# Designing a minibinder for a Herbaspirillum response regulator

The target comes from a Herbaspirillum response regulator with a CheY-like receiver domain and a helix-turn-helix DNA-binding domain, and the sequence used may cover just one domain. The binding site spans two helices and their neighbouring loops.

Target sequence: MDIEQYDIILVEDNHAVAAMTRRALGNHQMADNMKWFEDAEGAEEFFFSQGYAHRKELHPFLILLDLNLPLMSGHDFLEMIKSNEATSHIPVVMFSSSEDQQDIDKSYTLGANGYVVKSSDPKVLMDTVADTGTYWLNRNRPARGGLAAQPGAQS

Starting binder, 68 residues: QYPGWEEMPPKFKRHARYLMQLHELARAGDRKARARYEEYRAKLLAADLTPAERRVLEEVIEDLARQD

Here is the predicted structure of the unmutated complex.
């Protein structure tokens, strides 16, 4: 029952990349409320079997989502999040080593809010993560999950 | 239900449950789920499983195939 609020959810199977991501965010005081899933199946269960999808007040400012996950793909998980009315408002930024335009285009067709490339250069990777976190946590104004769209209650 | 299931690591159970979910949707007529089931099954069989995990997975797959 006690589901915590998280600022960032990271879905990333590469443990070294996950550690660098946490470090980059931590250098900017953004890592204290980061939840990491090493596979999309764990994230899927968290959202849809454990009830997190329905706790909109606890939803993160950002999901960072690896495209190339070993079993359930990042596009599969992105589609699940964006096709479900309870979760579709959550920003999802793809976090991928792929620069293939077809991967980029498909991500946006499925509803991705952004697409950032994981550099093989650790410095560039950490800067990219920090920039992404800064925008979505500090500059972006999050949607409130259909608050204004509730049918007719005050009309 | 499957011999050895209770002894399996949580990660293994999580993946097997997702395979079962895809199969359930495929049986209900979801063509995307059928394609995803076939792909996911192949990936899971190719994964670096312990002998015990492989045996349990094969039992799950055989059971699902009998439902088809």

All structures and binding effects here come from computation, not experiment.

The target's site mixes acidic residues (D39, E41, E44, E45, D76, E79) with hydrophobic ones (L71, M72, M80). The binder initially meets it with R14, H15, R17 and Y18 on helix 1, and K32, R36, Y40 and K43 on helix 2. Each round changes the incumbent, the best design so far.

## Round 1: H15->R, Y18->S, R36->L, Y40->L

What happens when both interface helices change together? Binding is predicted to weaken sharply, and the starting design stays.

Binder H15 originally hydrogen-bonds to target D39, R36 pairs with target D76 and E79, and the two tyrosines rest against target E41 and the hydrophobic patch. The variant cannot be placed reliably, so the loss cannot be traced to one change.

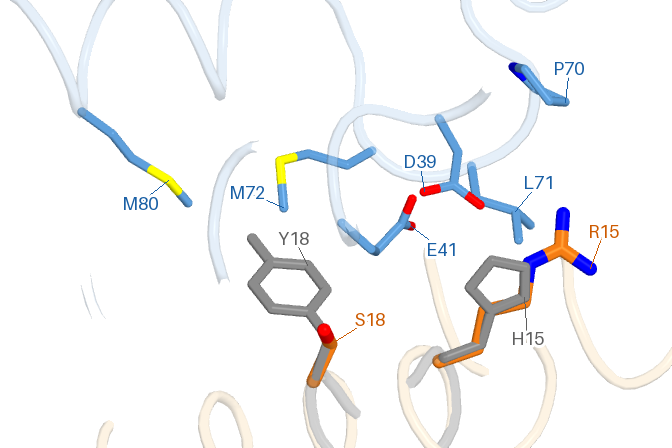
H15->R and Y18->S near target D39, E41 and M72, overlaid on the earlier pose, with old side chains gray, new ones orange and target residues blue. Each close-up shows one of several predicted models, with close polar atoms joined by dashes; a bond that most other predictions lack is treated as absent in the text.

## Round 2: Q21->R

What does arginine do at this helix 1 position? It is expected to enhance affinity greatly, and this design becomes the incumbent.

Glutamine only grazes target E44, whereas the longer, positively charged arginine forms a salt bridge with it, the likely source of the gain. Binder Y18 also comes to rest against E44, while R14 loses its packing against target E41 and G42.

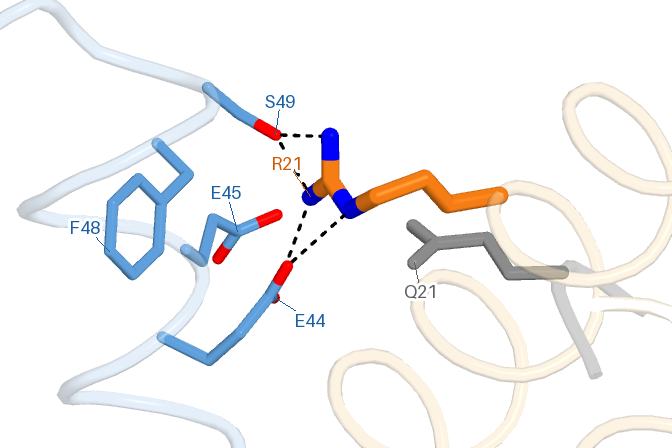
Q21->R beside target E44, E45, F48 and S49.

## Round 3: R14->I, R21->T, K32->Y, K43->G

How does the binder fare with four basic residues made neutral? It underperforms badly in silico.

In the incumbent, R14 bridges to target E38 and D39, R21 to E44 and K32 to E79, while K43 hydrogen-bonds to the backbone of target L71. No dependable pose emerges, plausibly because so much attraction to the acidic surface is gone.

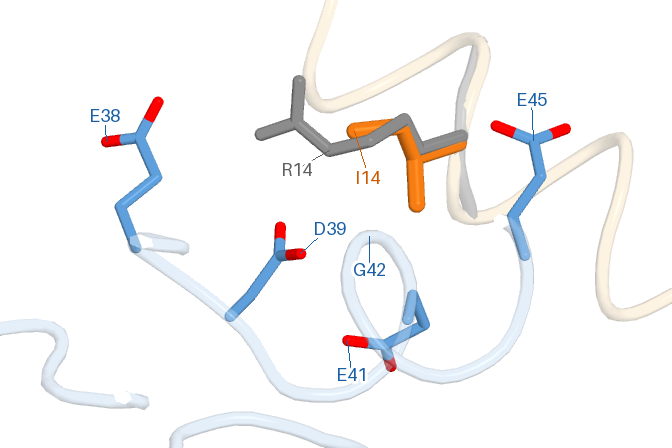
R14->I near target E38, D39 and E41, superimposed on the earlier pose.

## Round 4: M8->Q, Y18->A, Y40->Q, E58->R

What comes of replacing both interface tyrosines and two outlying residues? The set is predicted to be very harmful.

Binder M8, in a loop, and E58, on helix 3, have no lasting target contacts. Y18 and Y40 together cover target E41, L71, M72 and M80, so losing both rings at once may explain why the binder's placement becomes uncertain.

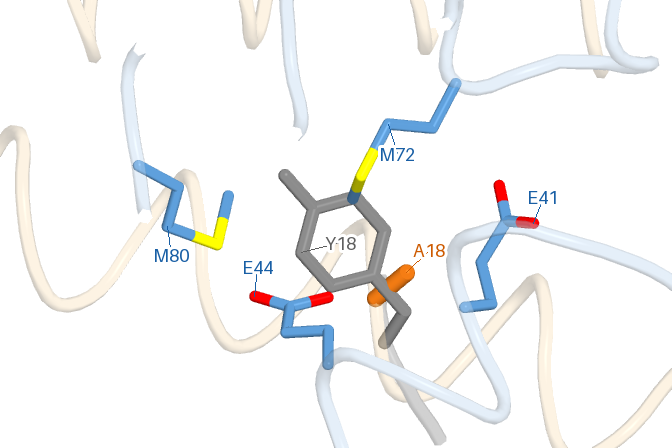
Y18->A with target E41, E44, M72 and M80.

## Round 5: H15->Y, R17->Q, R21->A, A52->D

Where do these changes to helices 1 and 3 lead? A large reduction in affinity is expected.

Binder R17 and R21 normally pair with target E45 and E44, and H15 hydrogen-bonds to target D39. Removing two positive charges and adding a negative one, even away from the interface, probably suits this target poorly. The complex is too uncertain to show new contacts.

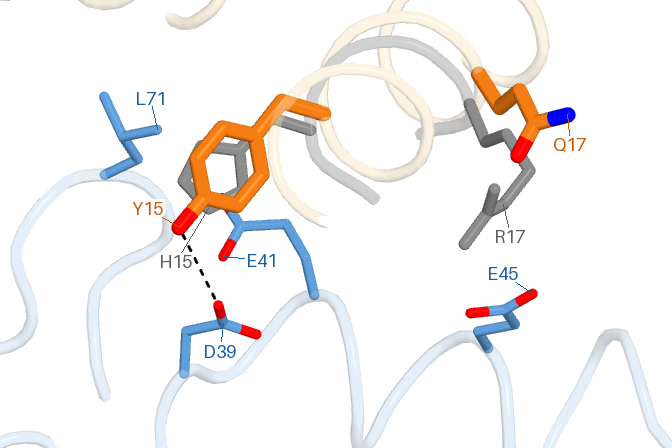
H15->Y and R17->Q with target D39, E41, E45 and L71.

## Round 6: R21->N

What is the effect of asparagine alone at position 21? It is predicted to weaken binding greatly.

The short, neutral side chain holds no steady contact, and the salt bridge to target E44 disappears. Binder R14 regains its packing against target E41 and G42 but loses its bridge to E38. Together with round 2, this suggests that position 21 needs reach and positive charge.

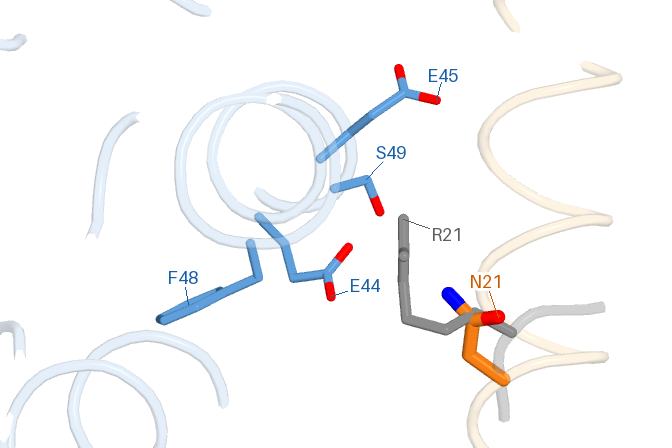
R21->N beside target E44, E45, F48 and S49.

## Round 7: Y18->S, K32->L, R36->L, Y40->Q

How do polar replacements for the tyrosines combine with two new leucines? The variant falls far short of the incumbent in silico.

It gives up both rings over the target's hydrophobic patch and both salt bridges from helix 2 to target E79. Without a trustworthy pose, these losses cannot be weighed separately.

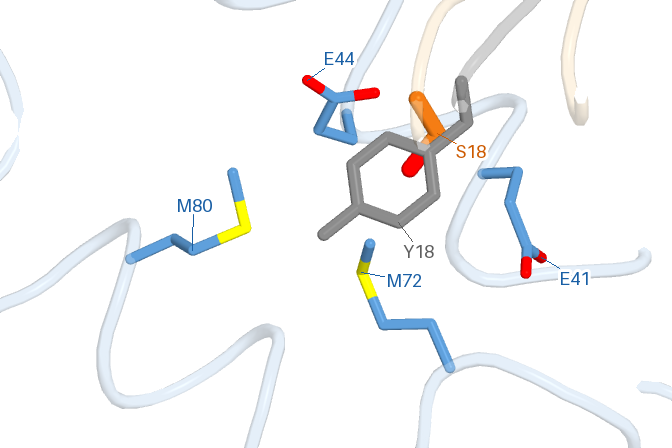
Y18->S with target E41, E44, M72 and M80.

## Round 8: K11->E

What follows from reversing one charge on helix 1? The change is predicted to be strongly harmful.

Binder K11 only brushes target D39, but glutamate puts a negative charge close to that aspartate. Repulsion is the likely cause, suggesting that charge matters even at the rim of the interface.

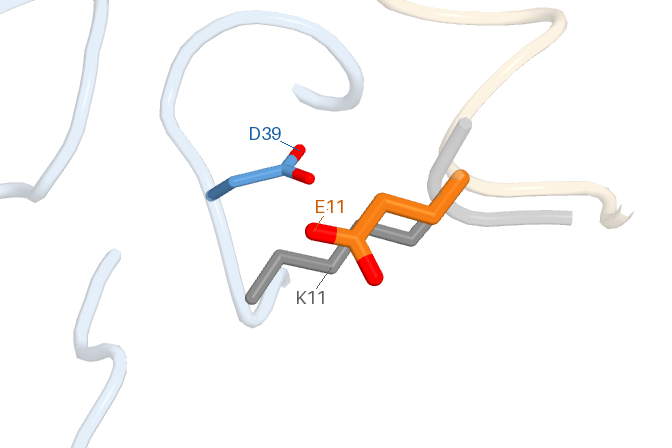
K11->E next to target D39.

## Round 9: R17->P, R21->E, R36->I, K43->M

What do these substitutions of basic residues bring? They are expected to reduce affinity severely.

The binder loses the arginines that pair with target E45, E44 and E79, plus the lysine that bonds to the target's L71 backbone. Proline may also distort helix 1, and the new glutamate could repel target E44, though no reliable pose confirms either.

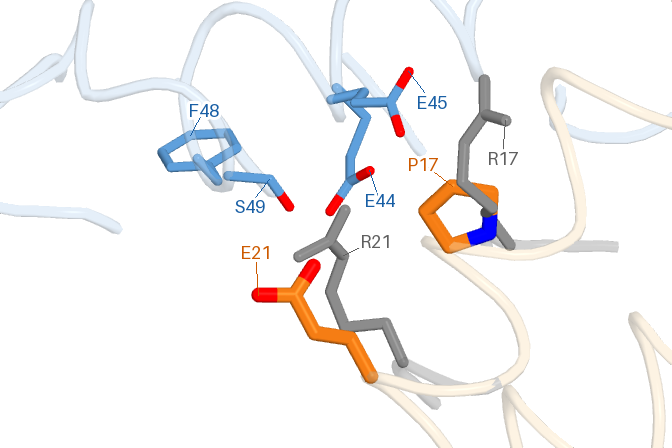
R21->E and R17->P near target E44 and E45, placed on the earlier pose.

## Round 10: R21->E, Y40->Q, K43->R, L44->Y

How does glutamate at 21 fare alongside a reworked helix 2? Predicted binding is much weaker, with no settled placement.

Binder Y40, K43 and L44 all lie by target L71, the last only marginally, and Y40 also hydrogen-bonds to target E41. Their replacements may contribute, but losing R21's bridge to target E44 could suffice, judging by round 6.

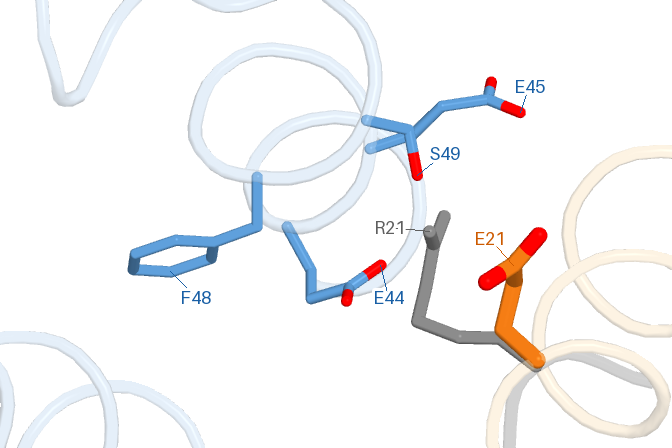
R21->E near target E44 and E45, overlaid on the earlier pose.

## Round 11: K13->R, R21->E, K43->Q, I61->L

What if two conservative swaps accompany changes at 21 and 43? The design underperforms by a wide margin in silico.

Binder K13 and I61 make no steady target contacts. Suspicion falls on the reversed charge facing target E44, and perhaps on glutamine replacing the lysine at target L71, although the variant's own contacts remain unresolved.

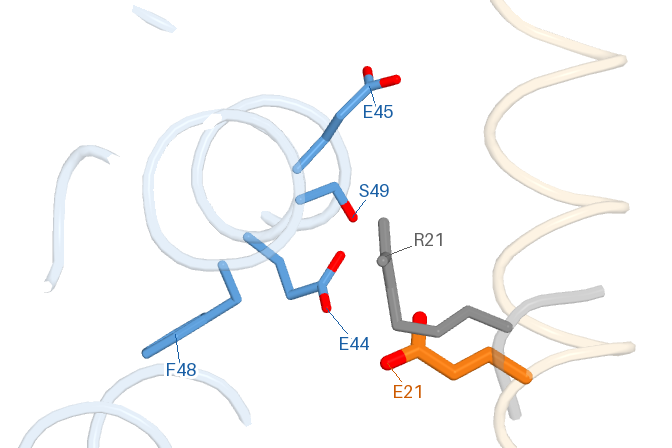
R21->E with target E44, E45, F48 and S49.

## Round 12: R14->N, H15->K, Y18->R, R21->L

What happens when positive charges move along helix 1? The rearrangement is predicted to be highly harmful, and the pose becomes doubtful.

The helix keeps roughly the same charge but loses the arginines paired with target E38, D39 and E44, while position 18 brings a charge toward target M72 and M80. Where the charges sit seems to matter as well as their total.

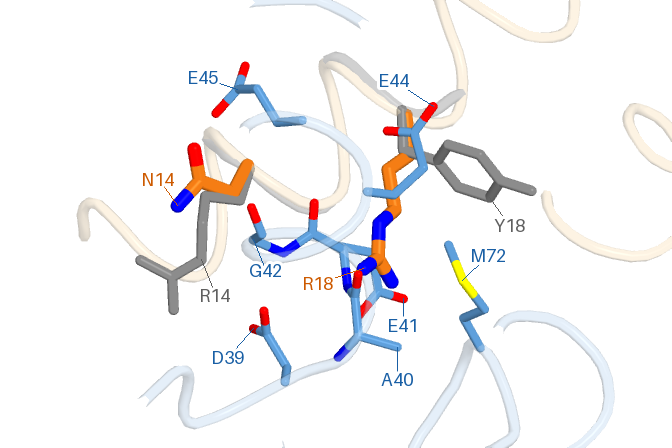
Y18->R and R14->N near target D39, E41, E44 and M72, superimposed on the earlier pose.

## Round 13: R14->Q, R17->G, R36->K, Y40->A

What results from shortening four interface side chains? Affinity is expected to drop steeply.

Binder positions 14 and 17 lose the charges that pair with target E38, D39 and E45, and alanine cannot replace Y40's hydrogen bond to target E41. Lysine preserves the charge at 36, but the binder has no convincing position on the target.

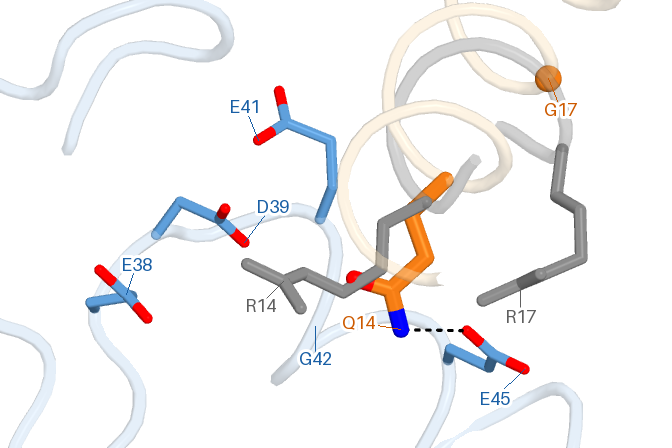
R14->Q and R17->G with target E38, D39, E41 and E45.

## Round 14: H15->R, K32->L, A35->R, R36->L

How does the binder respond to two new arginines and two new leucines? Binding is predicted to strengthen, and all four changes enter the incumbent.

Binder R35, where alanine had no steady contact, takes over the salt bridge to target E79 from K32 and R36. L32 now lies against E79, and L36 against target D76 and M80. R15 retains histidine's packing against target E41 and L71, without the hydrogen bond to D39.

Elsewhere, binder Y40 reaches target M72 and K43 bridges to D76, although binder E39 now sits near that like-charged aspartate. Added packing with the E79 bridge preserved may explain the gain, but no single change can be credited.

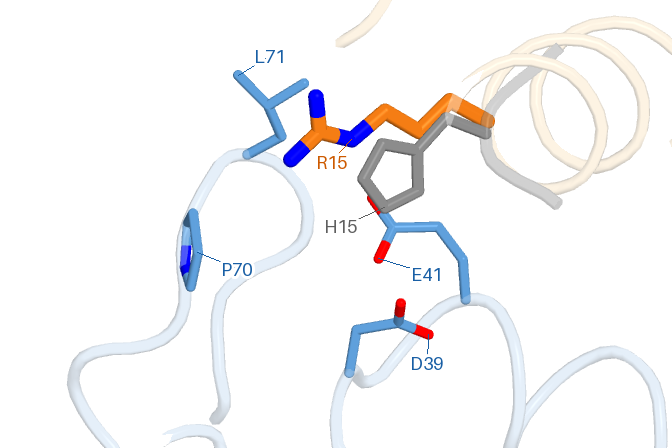
H15->R with target D39, E41, P70 and L71.

## Round 15: Y40->N

What does asparagine do in place of this helix 2 tyrosine? It is predicted to be very harmful.

Binder Y40 hydrogen-bonds to target E41 and nestles against E41, L71 and M72. Asparagine merely skims target L71, M72 and D76, and binder K43 loses its bridge to D76. The ring's bulk and the hydroxyl's reach probably both count.

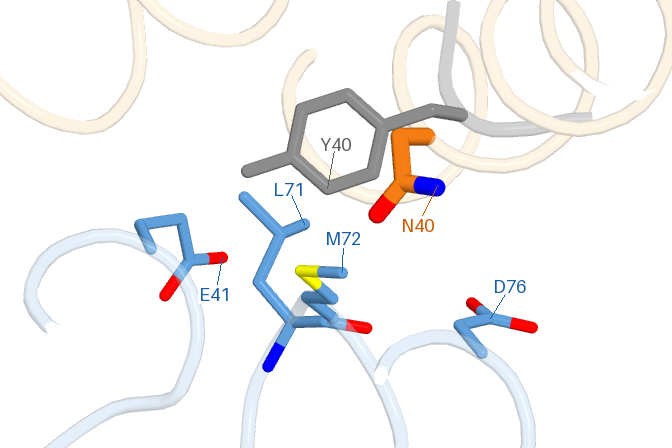
Y40->N among target E41, L71, M72 and D76.

## Round 16: R14->M, R15->H, Y18->I, R21->M

How does a more hydrophobic helix 1 perform? It underperforms heavily in silico, without a credible pose.

Methionines cannot form the salt bridges that binder R14 and R21 make with target E38, D39 and E44, which is the likeliest explanation. The effects of restoring histidine and placing isoleucine near target M72 and M80 cannot be separated out.

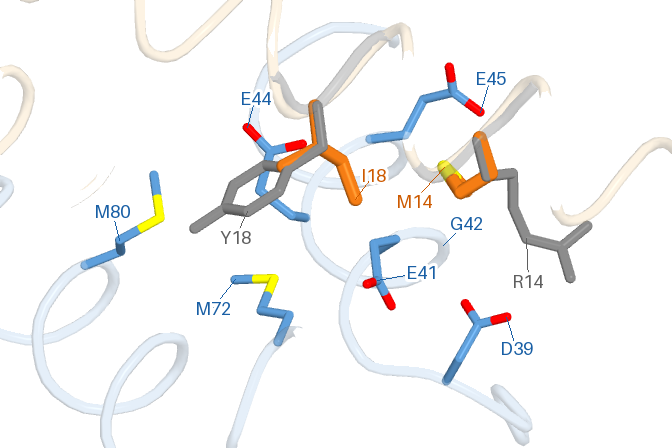
Y18->I and R14->M near target D39, E41, M72 and M80, placed on the earlier pose.

## Round 17: Y18->T, L25->A, E39->K, E62->A

What comes of three smaller side chains and a charge reversal? The combination is expected to enhance affinity, and it becomes the incumbent.

On helix 2, binder K39 turns a like-charge encounter with target D76 into a salt bridge. T18 gives up tyrosine's contacts with target M72 and M80, but stays against E41 and E44 and hydrogen-bonds to the latter, so a ring is not essential here.

Binder A25 and R21 now meet target Y52, and R14 again rests against target E41 and G42. A62, on helix 3, makes no steady contact. Relieved repulsion and a closer fit of helix 1 are both plausible causes, though neither is isolated.

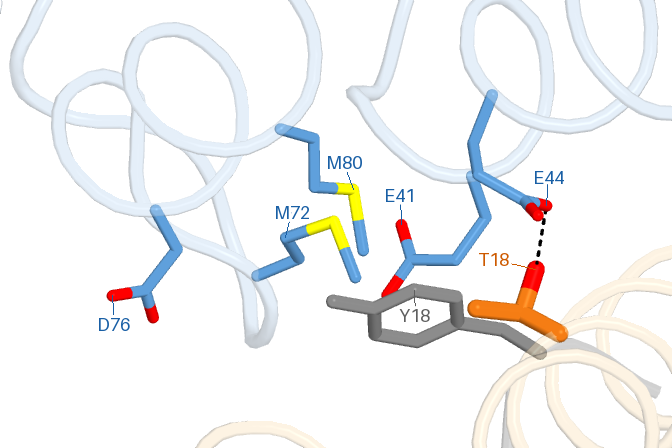
Y18->T with target E41, E44, M72, D76 and M80.

## Round 18: K43->R

What does exchanging lysine for arginine on helix 2 do? It is predicted to be harmless but no real help, so the incumbent keeps lysine.

Arginine retains the packing and backbone hydrogen bond at target L71, adds a bond to the backbone of P70, and loses the salt bridge to D76. The gain and loss may roughly cancel.

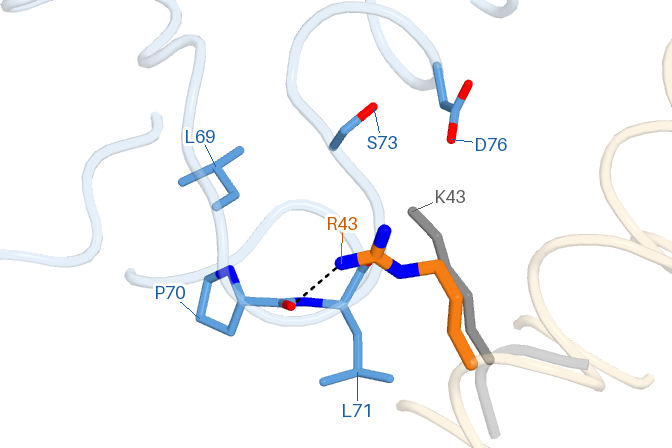
K43->R with target L69, P70, L71, S73 and D76.

## The final design

The best design is that of round 17, which also carries the changes from rounds 2 and 14. It far outperforms the starting binder in silico, with a confidently predicted interface.

Final sequence: QYPGWEEMPPKFKRRARTLMRLHEAARAGDRLARRLYEKYRAKLLAADLTPAERRVLEEVIADLARQD

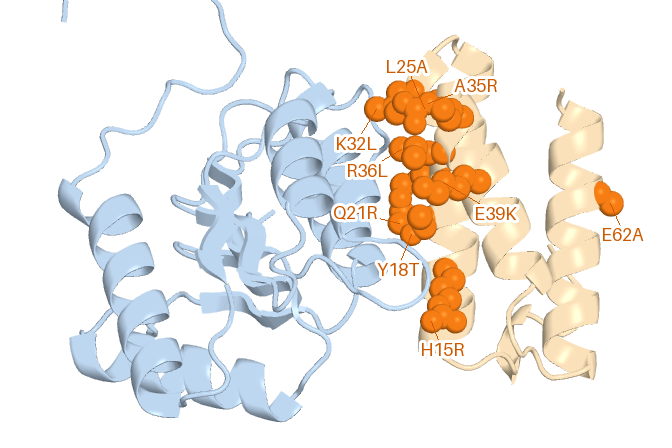
The final complex, with the target pale blue, the binder pale orange and side chains that differ from the start as orange spheres.

## What this target wants from a binder

The predictions favor well-placed positive charges around a packed centre. The clearest evidence supports arginine at binder position 21, pairing with target E44 and finally E45 too, and tyrosine at 40, bonding to target E41 while covering L71 and M72.

Other preferences are less certain, resting on contacts and grouped changes. Binder R14, R17, R35 and K39 pair with target D39, E45, E79 and D76, respectively. Either lysine or arginine at 43 bonds to the target's L71 backbone. Binder leucines at 22, 32, 36 and 44, with R15 and A25, supply packing around target Y52, L71, E79 and M80, and threonine at 18 offers a hydrogen bond to target E44.

The predictions disfavor acidic side chains near the target's carboxylates, as at binder position 11 and probably 21 and 39. They also argue against short replacements for R21 or Y40, and against removing several salt bridges without providing others.